# Side-chain recognition between a minibinder and a DUF2141 protein

The target, a DUF2141 domain-containing protein from Pseudoalteromonas: MNTFTRLTTAMITLSSMALSAQAAQLNINLNNVKENQGTIKVAVYDSAKGMKQYQAFEVLEQKADAEQLTFTVMDLAHGDYAVMVYQDLNGDGKLGRNLMGIPNEPYGFSNNPRLMGPPKFAQLAVNVSDTHISTNIELR

The starting minibinder, 65 residues long: EKIVEATYVPIFYVDGKGNEVMRNFELYSNEKGRDLLIKEYVQDEEDPDKVRVIWYDPDGKIVAQ

The two are predicted to dock like this:
């Protein structure tokens, strides 16, 4: 007797088979990396709400082994994505030109906006509407 | 001394829950690059669409909010 068992099996099967038929790929190309200094941290957001709440869709990192690096995000649904990048110099964060101990680590945002104040999702949004999309981010 | 430039500076860190978050500052500086006034944008605790501002002097003392 197993209506519950059948439904449970179907739900598990559907969840497992929810892998996207829209397996889009986003290539994130970084320039102006400080070579051989620390780690590059990348956060990808798939909504304005998630970005405001720091609920990343995906987080990636690589050692900063080159002045140019590429991160690849696989299996993306079509839609808009925002990318935030910083280089954690593995330094103490107590250096730089700030009078409050504010570190001056390299950073970048998708679309390379000129910002006064916090970025908005729409400023960073990269539309993934094809199987392969690339975005170039200049660290500064 | 006069303020002639404003520079946006995000500061990234990991909070106590492991989330990668940032603080958002603007540094107001004179012609020699000396910071004279510091502005921070702070997200409201209850409404993430609301942003409030805190002003600091160069020593990090709050001078307005």
């Amino acid at each position: 007797m197993n209506t519950f068992t059948r439904l449970t099996t179907a739900m598990i099967t559907l969840s497992s088979m929810a892998l996207s038929a829209q397996a889009a790929q986003l290539n994130i190309n970084l320039n102006n990396v400080k070579e051989n200094q620390g780690t590059i941290k990348v956060a990808v957001y798939d909504s304005a709400k998630g970005m405001k709440q720091y609920q990343a869709f995906e987080v990636l990192e690589q050692k900063a082994d080159a002045e140019q690096l590429t991160f690849t995000v696989m299996d993306l649904a079509h839609g808009d994505y925002a990318v935030m990048v910083y280089q954690d110099l593995n330094g103490d964060g107590k250096l730089g030109r700030n009078l409050m101990g504010i570190p001056n680590e390299p950073y970048g945002f998708s679309n390379n906006p000129r910002l006064m104040g916090p970025p908005k999702f729409a400023q960073l949004a990269v539309n993934v509407s094809d199987t392969h999309i690339s975005t170039n981010i200049e660290l500064r | 001394e006069k303020i002639v430039e404003a520079t946006y500076v995000p500061i990234f860190y990991v909070d106590g829950k492991g989330n990668e978050v940032m603080r958002n500052f603007e540094l107001y500086s004179n012609e020699k690059g000396r910071d004279l006034l510091i502005k921070e944008y702070v997200q409201d605790e209850e409404d993430p669409d609301k942003v409030r501002v805190i002003w600091y002097d160069p020593d990090g003392k709050i001078v307005a909010q």

The site on the target combines strand residues, including Met84, Tyr86, Tyr107 and Phe109, with loops that carry Met100, Ile102 and the stretch from Leu115 to Pro119. Its Lys41, Lys52 and Tyr54 offer polar partners. The binder meets this surface mainly through its four strands.

All structures and outcomes here come from a structural model, so they are plausible predictions that no measurement has verified. Each round edits the template, the best binder so far, and is compared with it.

## Round 1: positions 8 and 12

Tyrosine 8 and phenylalanine 12 both change to leucine, and the predicted effect is strongly negative. In the template, Tyr8 lies against the target's Tyr107, Leu115 and Gly117, and Phe12 against its Tyr86, Tyr107 and Phe109. The variant cannot be placed reliably on the target. Leucine probably covers this surface less well than a flat ring, though either edit could be responsible.

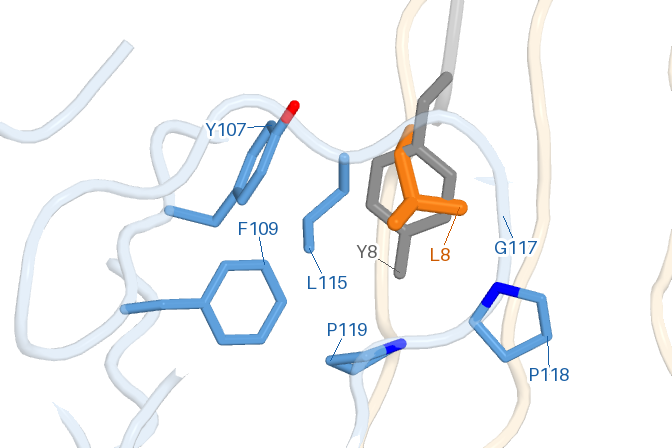
Tyrosine 8 to leucine near target Tyr107, Leu115 and Gly117, with the old side chain gray, the new one orange and target residues blue. Throughout, dashed lines are the polar contacts of just the one model drawn; the text counts only contacts that most of the models share.

## Round 2: positions 21 and 25

With valine 21 to arginine and phenylalanine 25 to tyrosine, the design ranks higher. Arg21 rests on target Tyr54 as valine does, while Tyr25 gives up the contact with target Ile102. Binder Tyr8 gains target Phe109, and binder Gln43 forms a hydrogen bond to Tyr54. Meanwhile binder Met22 loses its hold on Tyr54, and binder Glu20 its salt bridge to target Lys41. This mixed exchange does not clearly explain the gain. Both edits enter the template.

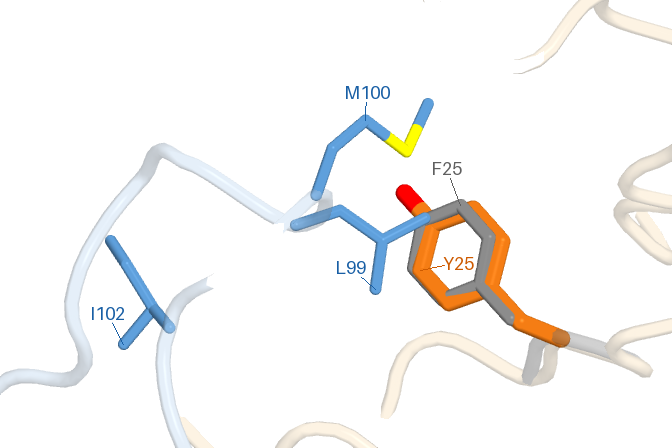
Phenylalanine 25 to tyrosine, beside target Leu99, Met100 and Ile102.

## Round 3: position 26

Glutamate 26 to leucine is predicted to be advantageous and is carried forward. Both side chains touch target Met116, but leucine forfeits a hydrogen bond to the backbone of target Gly117. Met116 also gains packing from binder Tyr8 and a backbone hydrogen bond from binder Tyr41. A nonpolar neighbor probably suits this methionine better than a carboxylate, which is costly to shield from water.

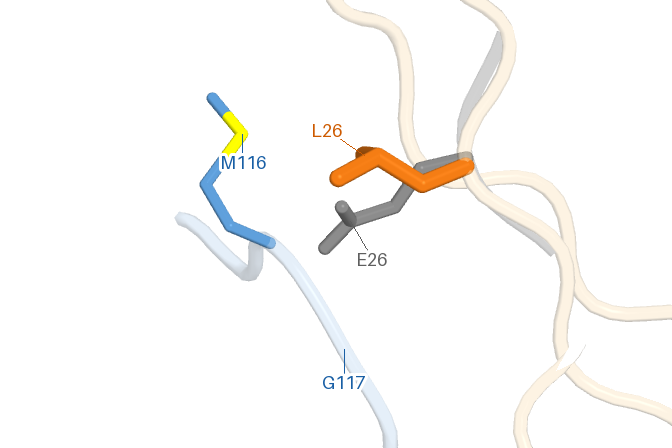
Glutamate 26 to leucine, with target Met116 and Gly117.

## Round 4: position 8

Tyrosine 8 to phenylalanine ranks far lower. The tyrosine contacts target Tyr107, Phe109 and Leu115 through Gly117, whereas the variant has no dependable modelled arrangement. Only a hydroxyl is removed, which suggests that it helps seat the ring in this particular template, although no specific hydrogen bond accounts for the loss.

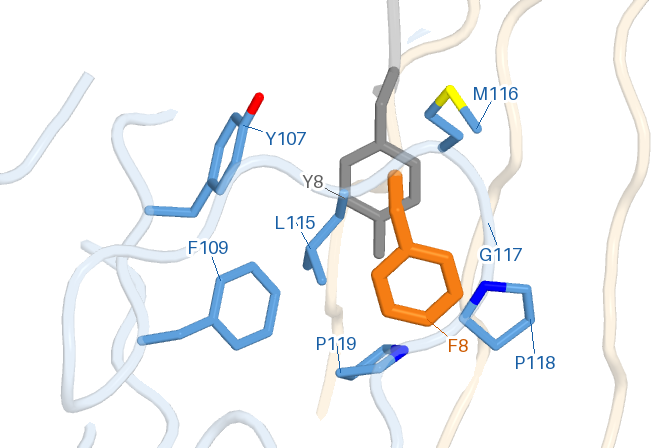
Tyrosine 8 to phenylalanine, among target Tyr107, Phe109 and Leu115 to Pro119.

## Round 5: positions 14 and 22

Together, valine 14 to tyrosine and methionine 22 to tryptophan are predicted to be severely damaging. Val14 shares a backbone hydrogen bond with target Gly93, and Met22 fits against target Met84, Phe109 and Pro119. After the edits, the binder's placement is uncertain. Both side chains grow, so crowding is plausible, but it cannot be assigned to either one.

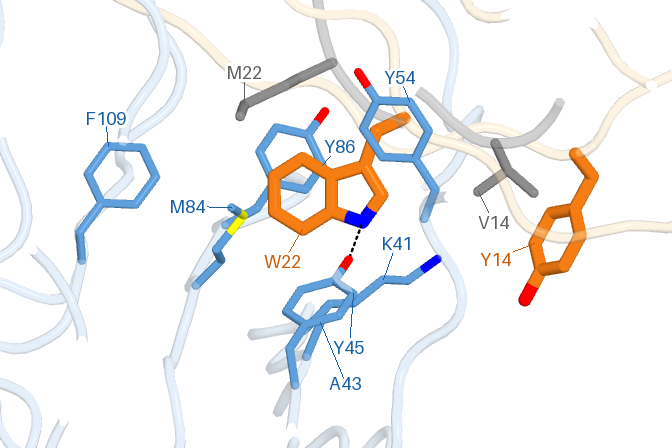
Methionine 22 to tryptophan and valine 14 to tyrosine, near target Lys41, Tyr54, Met84, Tyr86 and Phe109.

## Round 6: positions 9 and 19

Valine 9 to glutamine and asparagine 19 to methionine leave the ranking about level, and the template stands. Gln9 trades a glancing contact with target Asn104 for a hydrogen bond to the backbone of target Glu105. Met19 keeps target Tyr54 and adds its neighbor Gln55. Losses may offset these gains: binder Phe12 leaves target Tyr107, and binder Glu20 loses its hydrogen bond to target Tyr86.

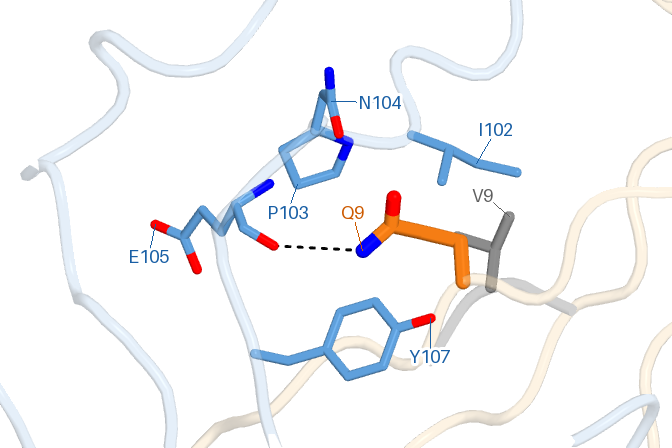
Valine 9 to glutamine, alongside target Asn104, Glu105 and Tyr107.

## Round 7: positions 14 and 21

Valine 14 to glutamine with arginine 21 to methionine is predicted to be tolerated, but is not adopted. Position 14 keeps its hydrogen bond to target Gly93, which uses only backbone atoms. Met21 lies on target Tyr54 as arginine does, suggesting that this packing needs no charge. Tyr54 exchanges a hydrogen bond with binder Gln43 for one with the backbone of binder Met22.

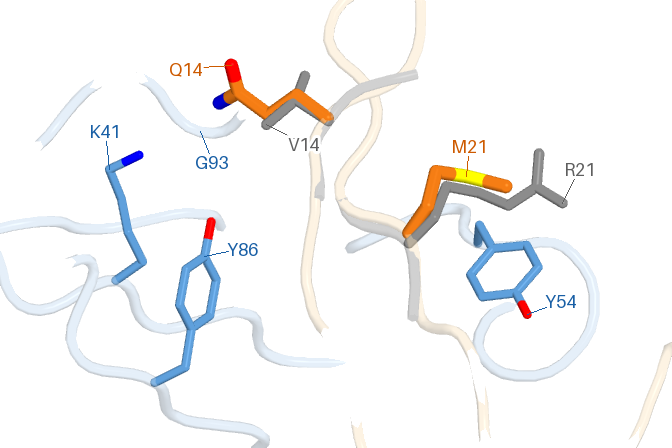
Arginine 21 to methionine and valine 14 to glutamine, with target Tyr54 and Gly93.

## Round 8: positions 25 and 41

For tyrosine 25 to phenylalanine and tyrosine 41 to tryptophan, the predicted effect is positive, and both join the template. Tyr25, by now touching target Leu99, gives way to the original phenylalanine, which meets target Ile102. Trp41 stays on target Gly117 and Pro118 but lacks tyrosine's hydrogen bond to the target's Met116 backbone. A broader ring may cover the loop better, or the restored Ile102 contact may supply the gain.

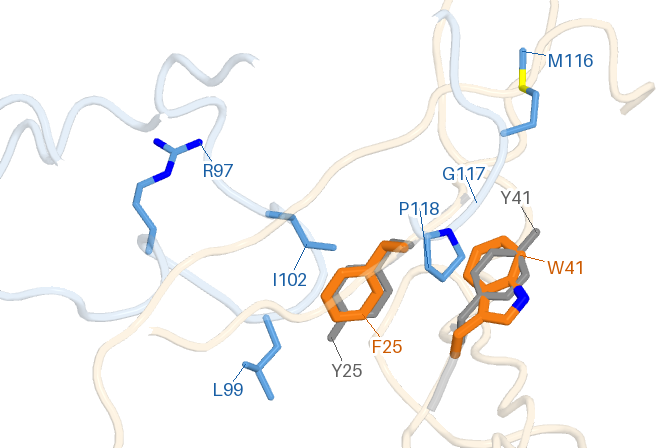
Tyrosine 41 to tryptophan and tyrosine 25 to phenylalanine, near target Leu99, Ile102, Gly117 and Pro118.

## Round 9: positions 8 and 20

Tyrosine 8 to phenylalanine, paired with glutamate 20 to methionine, ranks about the same and is not kept. Phe8 leaves target Tyr107 and Phe109 to lie along the loop from Leu115 to Pro118. Met20 replaces a salt bridge to target Lys41, present again in this template, and a hydrogen bond to target Tyr86 with packing on both residues and on target Val42 and Ala43. The contrast with round 4 suggests that the cost of losing the hydroxyl depends on context, whether Met20 or the round 8 edits.

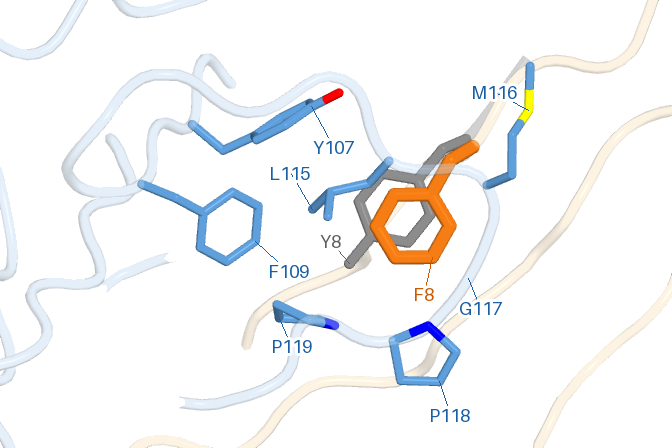
Tyrosine 8 to phenylalanine, with target Tyr107, Phe109 and the loop around Gly117.

## Round 10: position 8

Tyrosine 8 to tryptophan has a negative predicted effect. The indole retains target Tyr107, Phe109, Leu115 and Gly117 and adds Met116 and Pro119, so lost contacts do not explain the result. The larger ring may simply fit less comfortably between strand and loop.

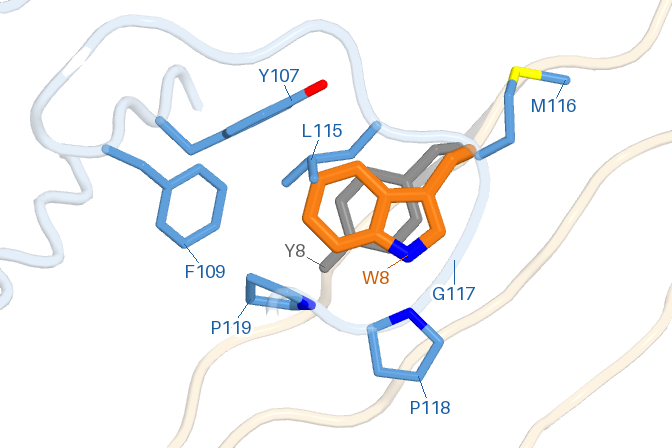
Tyrosine 8 to tryptophan, among target Tyr107, Phe109, Met116 and Pro119.

## Round 11: positions 8 and 26

When tyrosine 8 and leucine 26 both change to methionine, the design ranks lower. Met26 still touches target Met116, but Met8 keeps only target Gly117, abandoning Tyr107, Phe109 and Leu115. The missing ring is the likelier cause, although the edits are not tested separately.

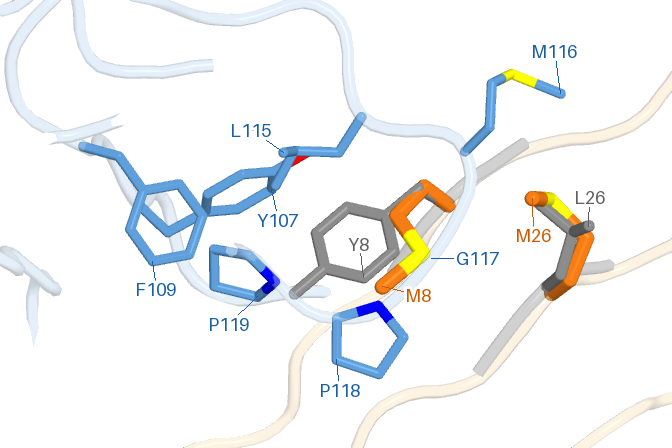
Tyrosine 8 and leucine 26 to methionine, near target Tyr107, Phe109, Met116 and Gly117.

## Round 12: positions 25 and 27

The combination of phenylalanine 25 to asparagine and leucine 27 to phenylalanine is predicted to be damaging. Asn25 loses target Ile102, binder Phe12 loses target Phe109, and neither residue at position 27 engages the target consistently. Reduced nonpolar packing may be the cost. However, the round 2 design improves despite losing Ile102 at position 25, so an effect on the binder's own strand is also possible.

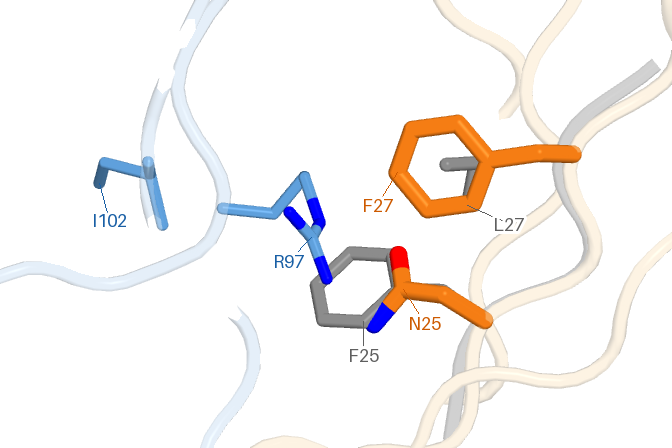
Leucine 27 to phenylalanine and phenylalanine 25 to asparagine, with target Arg97 and Ile102.

## Round 13: positions 35 and 57

Aspartate 35 to leucine and aspartate 57 to phenylalanine are predicted to be neutral together, leaving the template unchanged. Both sit in binder loops. Leu35 makes a new contact with target Met100, while Phe57 loses aspartate's faint contact with it. Extra nonpolar surface here seems to offer little.

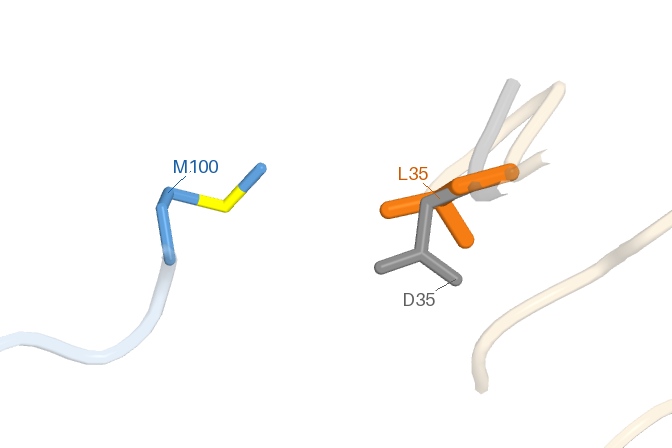
Aspartate 35 to leucine, beside target Met100.

## Round 14: position 10

Proline 10 to valine ranks far below the template. The proline sits against target Tyr107 and Phe109, between binder Tyr8 and Phe12 on the first strand, and without it no convincing complex emerges. Valine is similar in size and also nonpolar, so proline's ring shape or its restraint on the backbone probably matters.

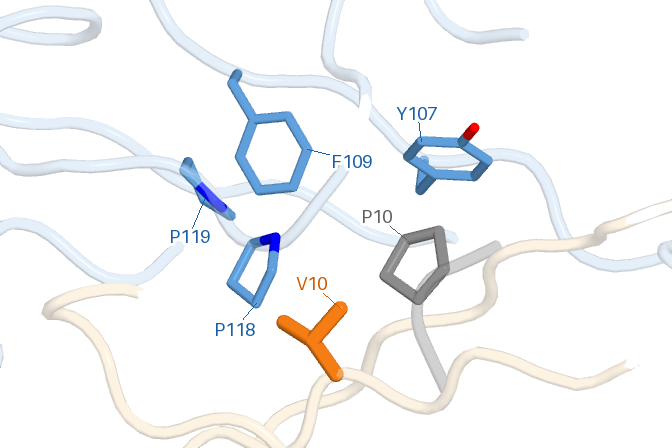
Proline 10 to valine, near target Tyr107, Phe109, Pro118 and Pro119.

## Round 15: position 22

The predicted effect of methionine 22 to glutamate is negative. Contacts with target Met84, Phe109 and Pro119 disappear, and the glutamate only grazes target Tyr54. Binder Tyr8 also slips off target Tyr107. A carboxylate is probably unwelcome in this nonpolar patch, which offers nothing to replace its surrounding water.

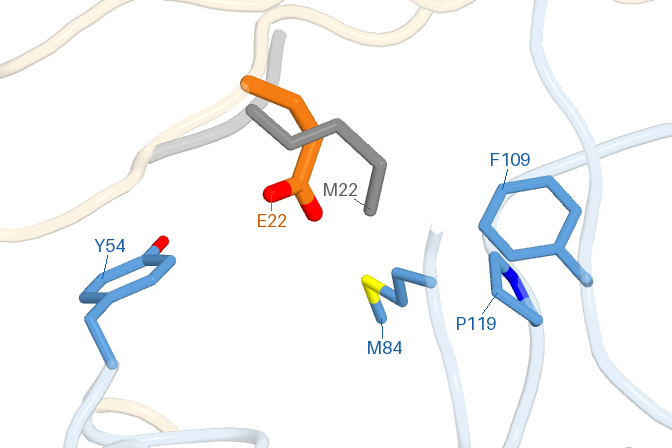
Methionine 22 to glutamate, with target Tyr54, Met84, Phe109 and Pro119.

## Round 16: positions 20 and 56

Glutamate 20 to aspartate and tyrosine 56 to phenylalanine are predicted to be tolerated, without displacing the template. The shorter Asp20 loses the salt bridge to target Lys41 and the hydrogen bond to target Tyr86, while Phe56 keeps tyrosine's contact with target Met100. As in round 9, the polar links at position 20 appear dispensable.

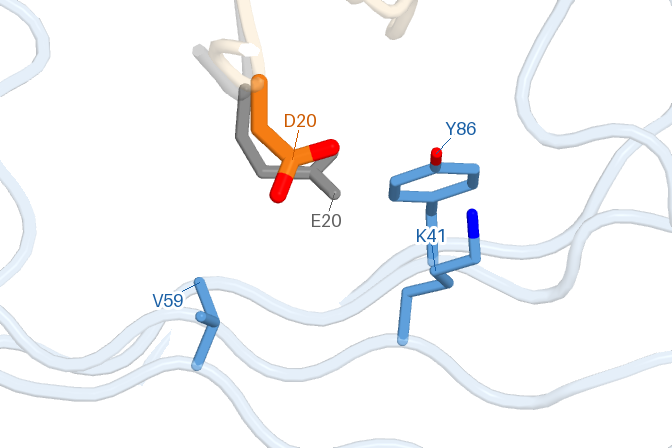
Glutamate 20 to aspartate, near target Lys41, Val59 and Tyr86.

## Round 17: positions 12 and 49

With phenylalanine 12 to tyrosine and aspartate 49 to tyrosine, the design ranks much lower. Tyr12 keeps target Tyr86 but loses Met84, Tyr107 and Phe109, and binder Pro10 also parts from Phe109. Tyr49 lies against target Lys52 in place of a salt bridge. An added hydroxyl may disrupt the aromatic cluster, though the lost charge pair could contribute too.

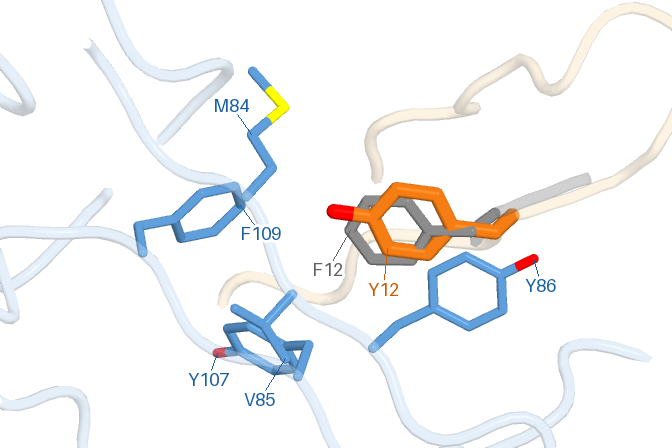
Phenylalanine 12 to tyrosine, among target Met84, Tyr86, Tyr107 and Phe109.

## What the target favors

The best design overall is the template from round 8: EKIVEATYVPIFYVDGKGNERMRNFLLYSNEKGRDLLIKEWVQDEEDPDKVRVIWYDPDGKIVAQ

It ranks far higher than the start, and its interface is modelled with confidence. It carries valine 21 to arginine, glutamate 26 to leucine and tyrosine 41 to tryptophan.

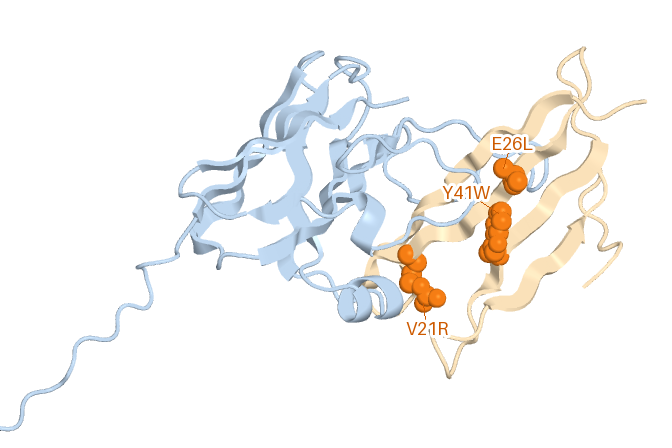
The final complex, with the target pale blue, the binder pale orange and side chains that differ from the start as orange spheres.

The predictions favor a closely fitted, largely nonpolar center, in which binder Tyr8, Pro10, Phe12 and Met22 gather around target Phe109 and its neighbors. Tyrosine is the most dependable choice at position 8, with phenylalanine tolerated in only one setting. Position 10 favors proline, position 12 apparently a plain phenyl ring, and position 22 a flexible nonpolar chain.

Around this center, the favored binder covers the target's loops, placing leucine 26 on Met116, tryptophan 41 on Gly117 and Pro118, and phenylalanine 25 on Ile102. Of these, only the leucine's benefit is isolated. Binder positions 20 and 21 accept varied chemistry.

The predictions argue against tryptophan at position 8, valine at 10 and glutamate at 22. On the weaker evidence of paired edits, they also discourage nonaromatic residues at 8 or 12, a hydroxyl at 12 and extra bulk at 22. At the center of this site, a matching shape appears to matter more than added contacts.